# Designing a nanobody against an RNase H type-1 domain-containing protein

The target is an RNase H type-1 domain-containing protein from Bacillota.

Target sequence, possibly a single domain of the protein: MIQIDDAGSGSLVGGTCIGAMRVETSEFYYDIIPIKYYSKENFKNKYYLEHVVTIVKDLFKKLNVDKNEKILVCRGYMFDNLRKWLSNKNYNYESVSIGEPLQTKIETTFEEYMIQLGLPMAFIRYTKYPFHFHKILKWVYADYENRYHLCKTGWKSWEKYGNLQTEVSIQFLNKSNFVCLKCGKSIPSNSVVKVIKYTSNKPTTIYLHKDC

Starting nanobody, numbered sequentially along the chain: EVQLVESGGGLVQPGGSLRLSCAASGFDFRISHMSWVRQAPGKGLEWIGRITLEGRLKYNPSLKSLVTISRDNSKNTLYLQMNSLRAEDTATYYCAKDKPGGAYSPRPLKAIDYWGQGTTVTVSS

Predicted complex (target, then binder):
């Protein structure tokens, strides 16, 4: 029995993880819908939905999926084109809410992918709601020139918040418990820091090491 | 594209009431669990509660007496009614969408896929 699910479609940063698992053995394979599919034109034309079919074809080869075995596909729009392809090929599938064993595995896999893109491991593992849009946007503005390419730029929220005016200054910080969003390491109290200010849904301040 | 747009925020006096709305589009609202989450100035995100696709409610125990969550599937709208507001209820309030419906999960807070832009509530005399 095969489970199919996605993770990270709601993250501003990165592509989307598509995974398939054989429930009886926990044998798992995945691939990433590349970030380029979230550019304005590609996202508008929904080419990511066809790319999901390409990915799942490859995952089925790796899992040696039999045409008569039960396939459980996550509900929702991400698999709209996949469901059409499964029907046209007479696969035995059902649309359901996906739970364990795949649920934890695919979410953990997406988190590891985000760490590989450069998000700090401590942020991913110890922040409540690390993929909250305005939190991850703050991480992008901490090093915009190196991070904007990692974003789903075809989103309407990117049109609104992805090109904000920023003010950069050097200030003395006499407070503790700040972390540099560029390098992920702590900022000592009583130090000179770089400050980035911008306004998204609210005024926002980023503190960085002076040399970051 | 999934969109969640909160409205109804503003200035309210202590002891007052306020109703927030969240207009949802780009997904099937009827099969989604929906949550409210808030962030007070200088503080972290605090989960308020969730309403399932079936209309079942779960609240943060510390806020249970102050809030009521409801939904109108015919209008694709989520609501948060807040009563007896205090200065500490000053926050940005976010509408949030969970994955499509299914079995209850013991880890509900990690299931949030999409977030609204937020609406600000200020409780002040």
């Amino acid at each position: 029995m095969i489970q199919i699910d996605d993770a990270g479609s709601g993250s501003l940063v990165g592509g989307t993880c598509i995974g398939a698992m054989r429930v009886e053995t926990s044998e798992f394979y995945y691939d990433i819908i590349p970030i380029k599919y979230y550019s304005k034109e590609n996202f508008k034309n929904k080419y990511y939905l066809e790319h999901v079919v390409t990915i799942v074809k490859d995952l089925f080869k790796k899992l040696n999926v039999d045409k008569n075995e039960k396939i459980l596909v996550c509900r929702g729009y991400m698999f709209d084109n996949l469901r059409k392809w499964l029907s046209n090929k007479n696969y035995n599938y059902e649309s359901v809410s996906i739970g364990e064993p795949l649920q934890t595995k695919i979410e953990t896999t997406f988190e590891e992918y985000m760490i590989q893109l450069g998000l700090p491991m401590a942020f991913i593992r110890y922040t409540k709601y690390p993929f909250h849009f305005h939190k991850i946007l703050k991480w992008v503005y901490a090093d915009y020139e190196n991070r904007y390419h990692l974003c789903k730029t075809g989103w309407k929220s990117w049109e609104k918040y992805g090109n904000l005016q920023t003010e950069v200054s050097i200030q003395f910080l006499n407070k503790s418990n700040f972390v540099c969003l560029k390098c992920g390491k702590s900022i000592p109290s009583n130090s000179v820091v770089k400050v980035i200010k911008y306004t998204s849904n609210k005024p926002t301040t980023i503190y960085l090491h002076k040399d970051c | 594209e999934v969109q969640l747009v909160e409205s109804g925020g503003g200035l309210v006096q202590p002891g007052g009431s306020l109703r927030l709305s969240c207009a949802a589009s780009g997904f099937d609202f009827r099969i989604s669990h929906m949550s409210w989450v808030r962030q007070a100035p200088g503080k972290g995100l605090e989960w308020i509660g969730r309403i399932t696709l079936e209309g079942r409610l779960k609240y943060n125990p510390s806020l249970k007496s102050l809030v009521t969550i409801s939904r109108d599937n015919s209008k694709n709208t989520l609501y948060l009614q807040m009563n007896s507001l205090r200065a500490e209820d000053t926050a940005t309030y976010y509408c949030a969408k969970d994955k499509p419906g299914g079995a209850y999960s013991p880890r509900p807070l990690k299931a949030i896929d999409y977030w609204g832009q937020g609406t600000t509530v200020t409780v002040s005399s």

All structures and binding effects described here come from computation rather than measurement.

## Step 1: Gly101→Arg

Predicted binding is improved by Gly101→Arg, in the nanobody's third hypervariable loop, CDR3. Glycine has no side chain and offers only a backbone hydrogen bond to target Ser97. Arginine gives up that bond, but lies against target Gln103 and forms a salt bridge with target Glu107. Its shape probably suits this patch: a long stalk for packing, with a positive tip that reaches the carboxylate. Arg101 enters the working design.

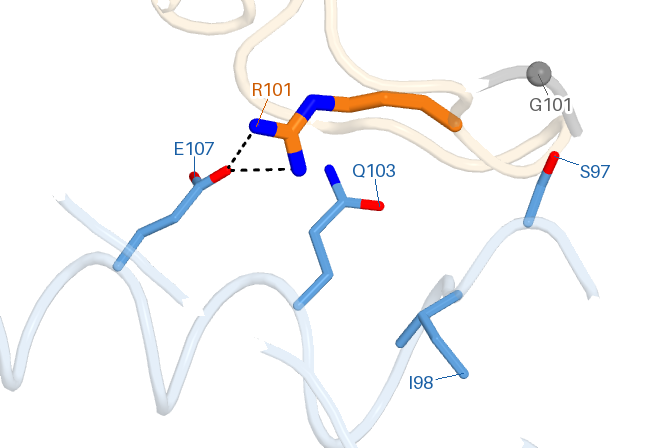
Gly101→Arg near target Ser97, Gln103 and Glu107, with the old binder overlaid on the new pose, the old residue in gray, the new one in orange and target residues in blue. Each close-up shows one of several predicted models, with close polar atoms joined by dashes; the description keeps to bonds found in a majority of the models.

## Step 2: Arg101→Ser

With Arg101→Ser, predicted affinity falls. Serine only grazes target Ser97, Ile98 and Gln103, and the salt bridge to Glu107 disappears. Binder Gln117 gains a backbone hydrogen bond to target His134, apparently too little to compensate. The working design keeps Arg101.

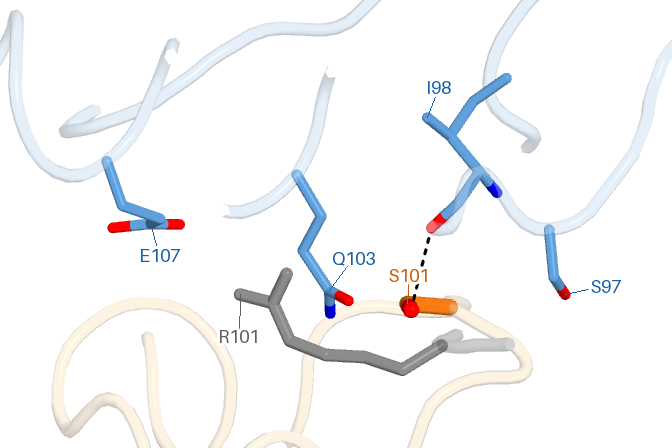
Arg101→Ser beside target Ser97, Ile98, Gln103 and Glu107.

## Step 3: Lys99→Tyr

The CDR3 substitution Lys99→Tyr makes the nanobody far less likely to bind, by the model. Lysine forms salt bridges with target Asp5 and Asp6 and a hydrogen bond to the Asp6 backbone. The tyrosine variant cannot be placed reliably on the target, so its contacts are unknown. A bulky, neutral ring is probably a poor replacement for a positive charge beside two carboxylates. Lys99 stays.

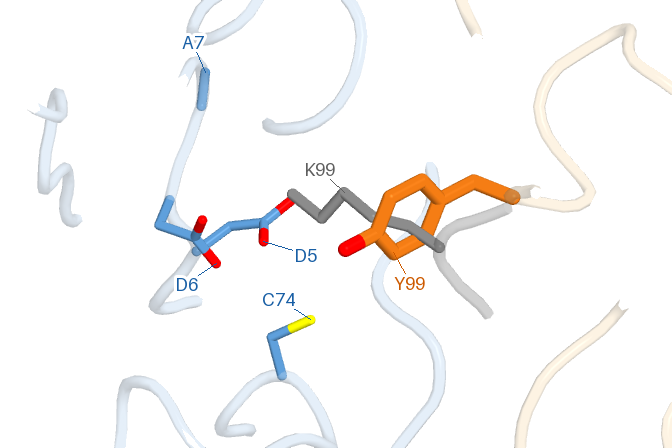
Lys99→Tyr overlaid on the earlier pose, near target Asp5 and Asp6.

## Step 4: Ile31→Leu

Predicted binding is essentially unchanged by Ile31→Leu, in CDR1. Isoleucine rests against target Arg75, whereas leucine, which branches farther from the backbone, makes no consistent contact with the target. That packing therefore seems to contribute little. With nothing gained, the working design retains Ile31.

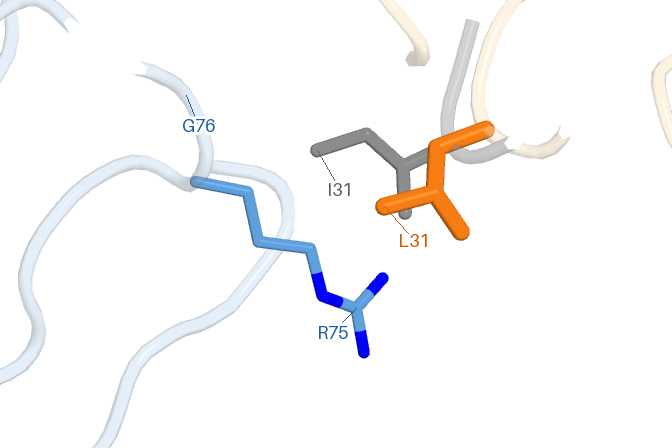
Ile31→Leu beside target Arg75 and Gly76.

## Step 5: Arg107→Ser

Predicted affinity falls sharply with Arg107→Ser in CDR3. The binder's arginine pairs with two glutamates on a target helix, Glu107 and Glu111, while serine keeps no stable hold on the target. The glutamates sit about one helical turn apart, making an acidic patch well suited to arginine's broad, charged end.

Binder Ile31 also loses contact with target Arg75, but step 4 suggests that this is minor, leaving the salt bridges as the likelier cause. Arg107 is kept.

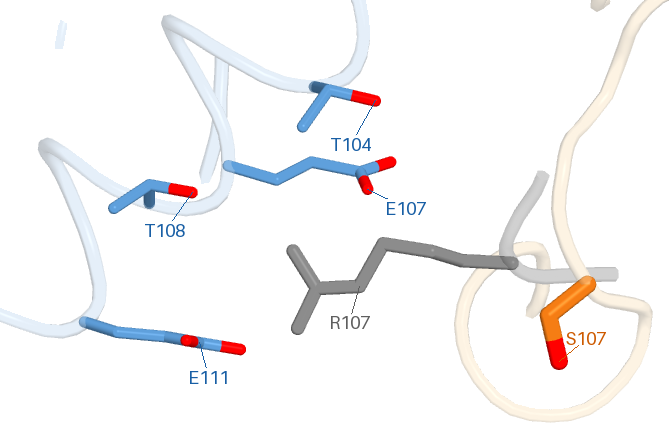
Binder Arg107→Ser facing target Thr104, Glu107, Thr108 and Glu111.

## Step 6: Ile112→Val

After Ile112→Val in CDR3, the nanobody is about as likely to bind as before, by the model. Isoleucine packs against target Tyr129, and valine, one carbon smaller, only brushes it. Binder Leu45, Leu109 and Trp115 also contact this tyrosine in the starting design, which may explain why a small trim is tolerated. The working design keeps Ile112.

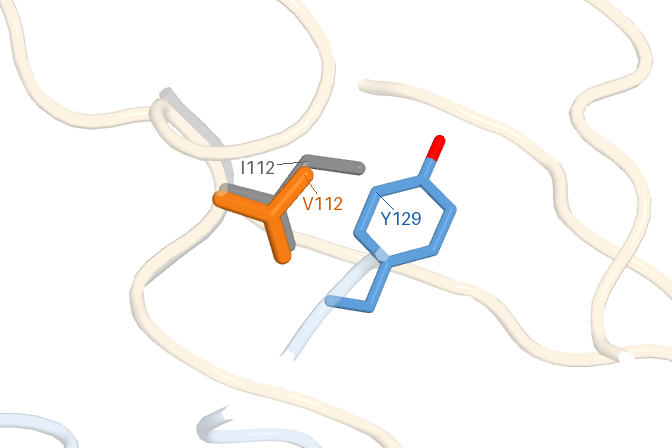
Ile112→Val next to target Tyr129.

## Step 7: Pro106→Asp

Pro106→Asp, also in CDR3, greatly reduces predicted binding. Proline sits against target Glu100, and the aspartate variant yields no dependable bound structure. There are two plausible reasons: aspartate brings a negative charge toward a glutamate, and removing proline's ring frees the loop backbone. This substitution alone cannot separate them. Pro106 remains.

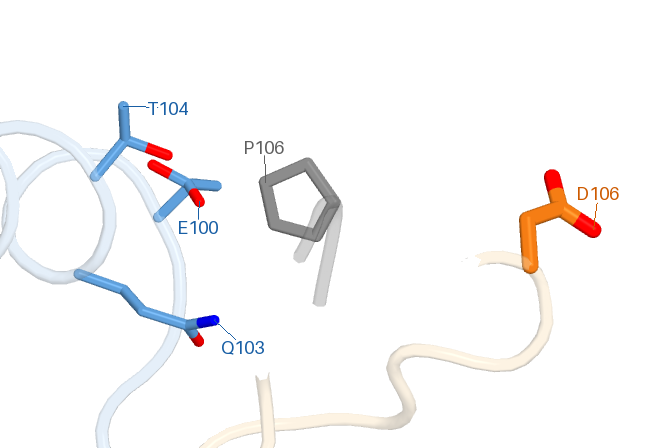
Pro106→Asp overlaid on the earlier pose, near target Glu100, Gln103 and Thr104.

## Step 8: Lys99→His

With Lys99→His, predicted affinity falls steeply. Lysine's contacts with target Asp5 and Asp6 give way to a complex too uncertain to interpret. Histidine is sometimes grouped with the basic residues, but it is shorter than lysine and mostly uncharged at neutral pH. Together with the tyrosine result, this suggests that the site needs a full positive charge on a long, flexible arm. Lys99 is retained.

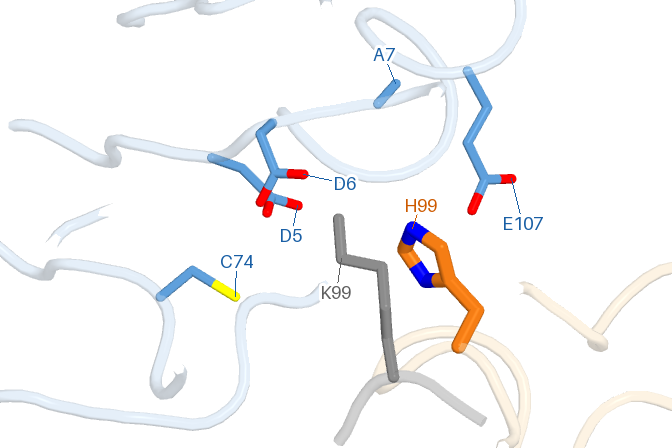
Lys99→His overlaid on the earlier pose, near target Asp5, Asp6 and Glu107.

## Step 9: Pro106→Thr

Pro106→Thr leaves predicted binding about the same. Proline's packing against target Glu100 is replaced by glancing contacts with Glu100 and Thr104. Since neutral threonine is tolerated, neither the ring nor its packing appears essential, and charge repulsion becomes the better explanation for aspartate's effect in step 7. The working design continues with Pro106.

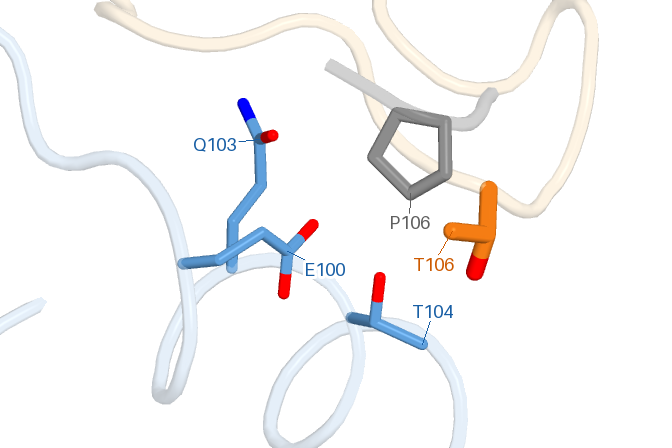
Pro106→Thr beside target Glu100, Gln103 and Thr104.

## Step 10: Arg101→Gln

The nanobody is much less likely to bind with Arg101→Gln, by the model. Glutamine hydrogen-bonds to target Gln103 and, through its backbone, to Ser97, but it lacks arginine's packing against Gln103 and salt bridge to Glu107. Neutral hydrogen bonds apparently cannot replace those interactions, even with a fairly long side chain. Arg101 stays.

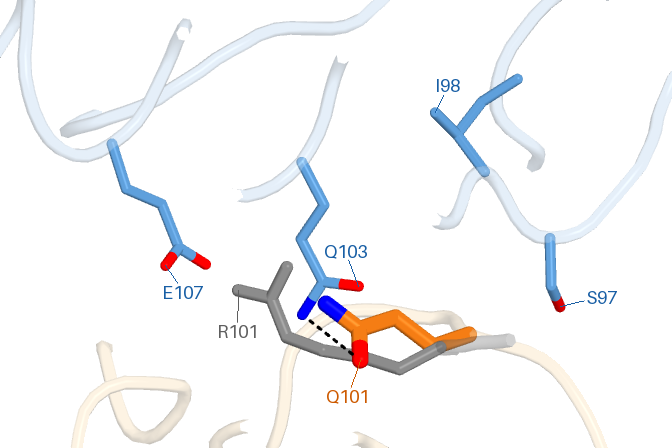
Arg101→Gln among target Ser97, Ile98, Gln103 and Glu107.

## Step 11: Pro100→Ser

Predicted binding is greatly reduced by Pro100→Ser in CDR3. Proline lies against target Arg75 and Ser97, while the serine variant has no trustworthy placement. Pro100 sits between binder Lys99 and Arg101, so its restricted backbone may help aim both charges at their partners, although the contacts cannot confirm this. The working design keeps Pro100.

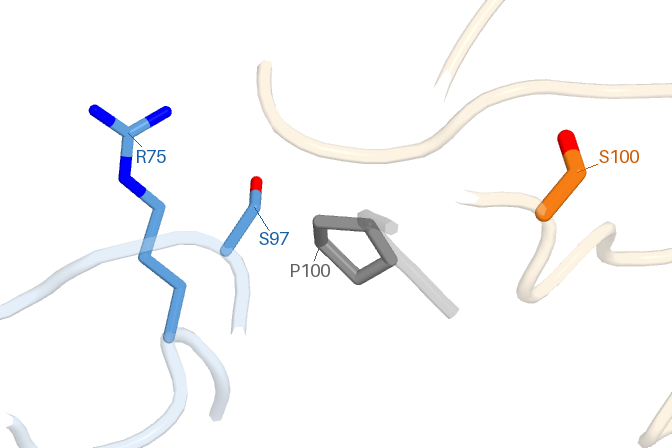
Pro100→Ser overlaid on the earlier pose, near target Arg75 and Ser97.

## Step 12: Tyr114→Glu

Tyr114→Glu, at the end of CDR3, brings a large fall in predicted affinity. Tyrosine packs against target Ser9 and Gly10, and hydrogen-bonds to Ser9, including its backbone, and to Tyr77. Glutamate manages only a hydrogen bond to the Gly10 backbone, while binder Gln117 gains a backbone bond to target His134. These target loops seem to favor tyrosine's combination of a flat ring and a hydroxyl group. Tyr114 is kept.

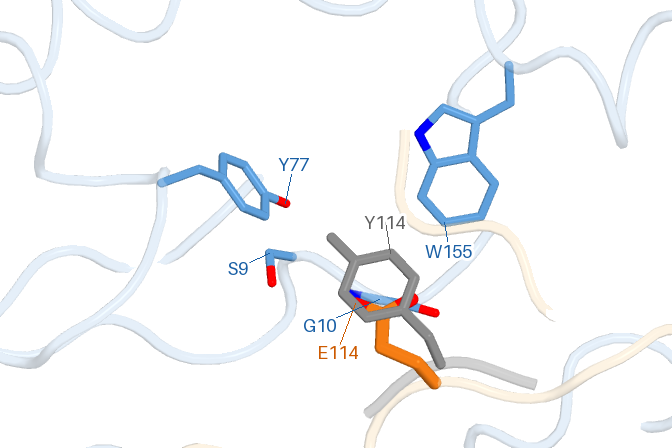
Tyr114→Glu near target Ser9, Gly10, Tyr77 and Trp155.

## Step 13: Ser105→Tyr

Predicted affinity rises with Ser105→Tyr in CDR3. Serine hydrogen-bonds to target Gln103. Tyrosine instead lies against both Gln103 and Glu107 and hydrogen-bonds to Glu107. The gain probably comes from covering more of the helix while keeping a polar interaction, on the same patch that binder Arg101 engages. Tyr105 joins Arg101 in the working design.

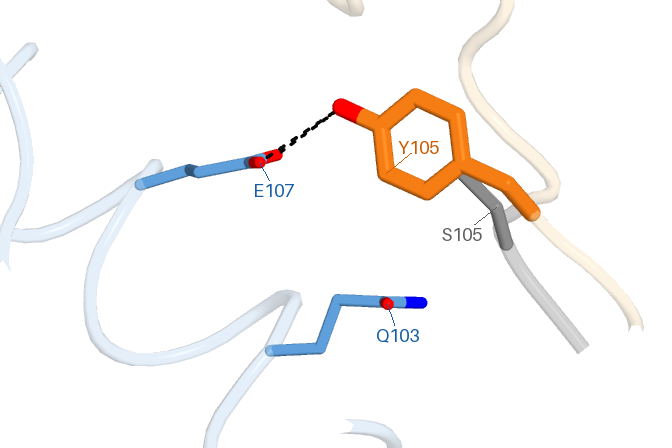
Ser105→Tyr beside target Gln103 and Glu107.

## Step 14: Ile31→Arg

Ile31→Arg reduces predicted binding. Where isoleucine rests against target Arg75, the new arginine puts one positive charge close to another. Leucine loses the packing at no evident cost, so repulsion is the likelier cause here. Whether an added arginine helps seems to depend on its immediate neighbors. Ile31 remains.

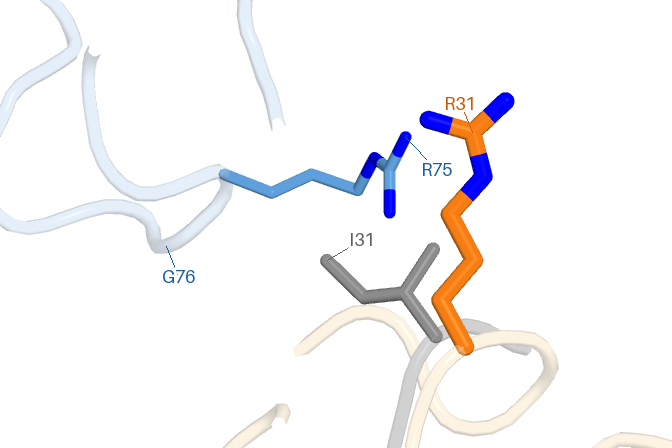
Ile31→Arg beside target Arg75 and Gly76.

## Step 15: Arg101→Gly

Restoring the starting residue with Arg101→Gly makes the nanobody far less likely to bind, by the model. The backbone bond to target Ser97 returns, but arginine's contacts with Gln103 and Glu107 vanish. Binder Tyr105 also loses its packing against target Gln103 and its hydrogen bond to Glu107. Farther away, binder Val2 parts from target Tyr77, and binder Glu1 gains a hydrogen bond to the backbone of target Ser157.

Arg101 may thus help hold Tyr105 in position as well as making its own contacts. It stays in the working design.

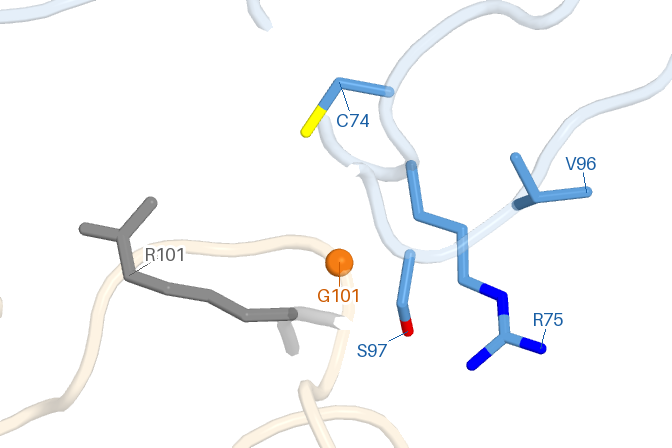
Arg101→Gly with the old binder overlaid on the new pose, near target Cys74, Arg75, Val96 and Ser97.

## Step 16: Pro100→Tyr

Predicted affinity falls heavily with Pro100→Tyr. In the current working design, proline only skims target Ser97, and the tyrosine variant gives no reliable complex. Such a light contact does not explain so large a loss. Since small serine and large tyrosine both fare badly, a role for proline in shaping the loop is plausible. Pro100 is retained.

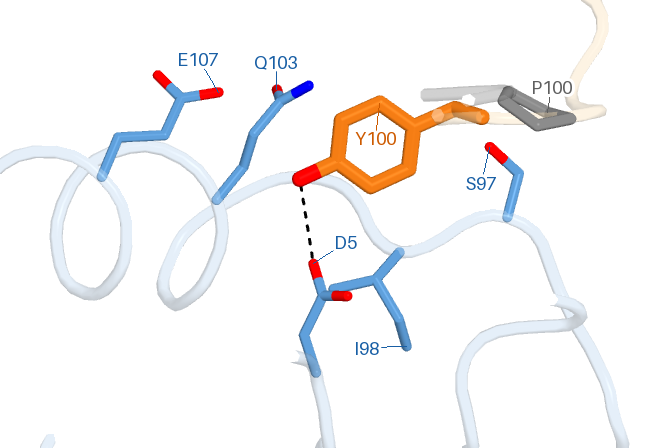
Pro100→Tyr shown with target Asp5, Ser97, Ile98, Gln103 and Glu107.

## The final design

The best design overall carries Gly101→Arg and Ser105→Tyr. Its predicted binding is greatly improved over the start, and its interface is modelled with confidence.

Final sequence: EVQLVESGGGLVQPGGSLRLSCAASGFDFRISHMSWVRQAPGKGLEWIGRITLEGRLKYNPSLKSLVTISRDNSKNTLYLQMNSLRAEDTATYYCAKDKPRGAYYPRPLKAIDYWGQGTTVTVSS

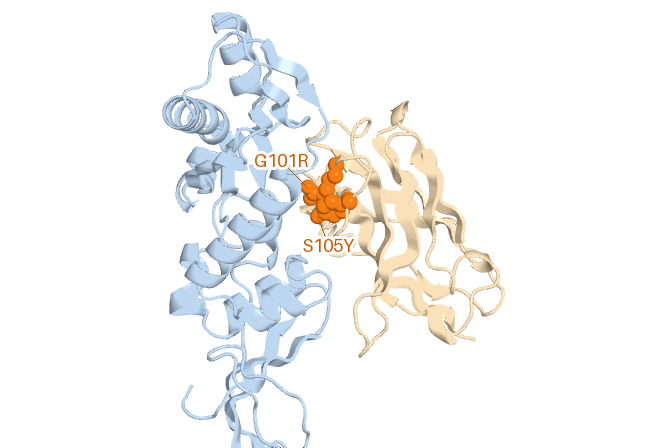
The whole final complex, with the target in pale blue, the binder in pale orange and the side chains from Gly101→Arg and Ser105→Tyr as orange spheres.

## What this target wants from a binder

Above all, the predictions favor long, positively charged CDR3 side chains facing the target's acidic residues. Binder Lys99 meets target Asp5 and Asp6, binder Arg101 meets target Glu107, and binder Arg107 meets target Glu107 and Glu111. They also favor tyrosines that both pack and hydrogen-bond: Tyr105 against the target helix at Gln103 and Glu107, and Tyr114 at target Ser9, Gly10 and Tyr77. Proline is preferred at binder position 100, probably for loop shape.

The modelled interface also includes binder Leu45, Tyr94, Leu109 and Trp115 around target Tyr129 and His132, and a salt bridge from binder Lys110 to target Glu111, though their importance is untested. Binder positions 31, 106 and 112 accept leucine, threonine and valine respectively, with no predicted gain.

The predictions argue against neutral replacements at binder positions 99, 101 and 107, against removing Pro100, and against exchanging Tyr114 for glutamate. They also disfavor bringing like charges together, whether a positive residue at binder position 31 beside target Arg75 or a negative one at binder position 106 beside target Glu100.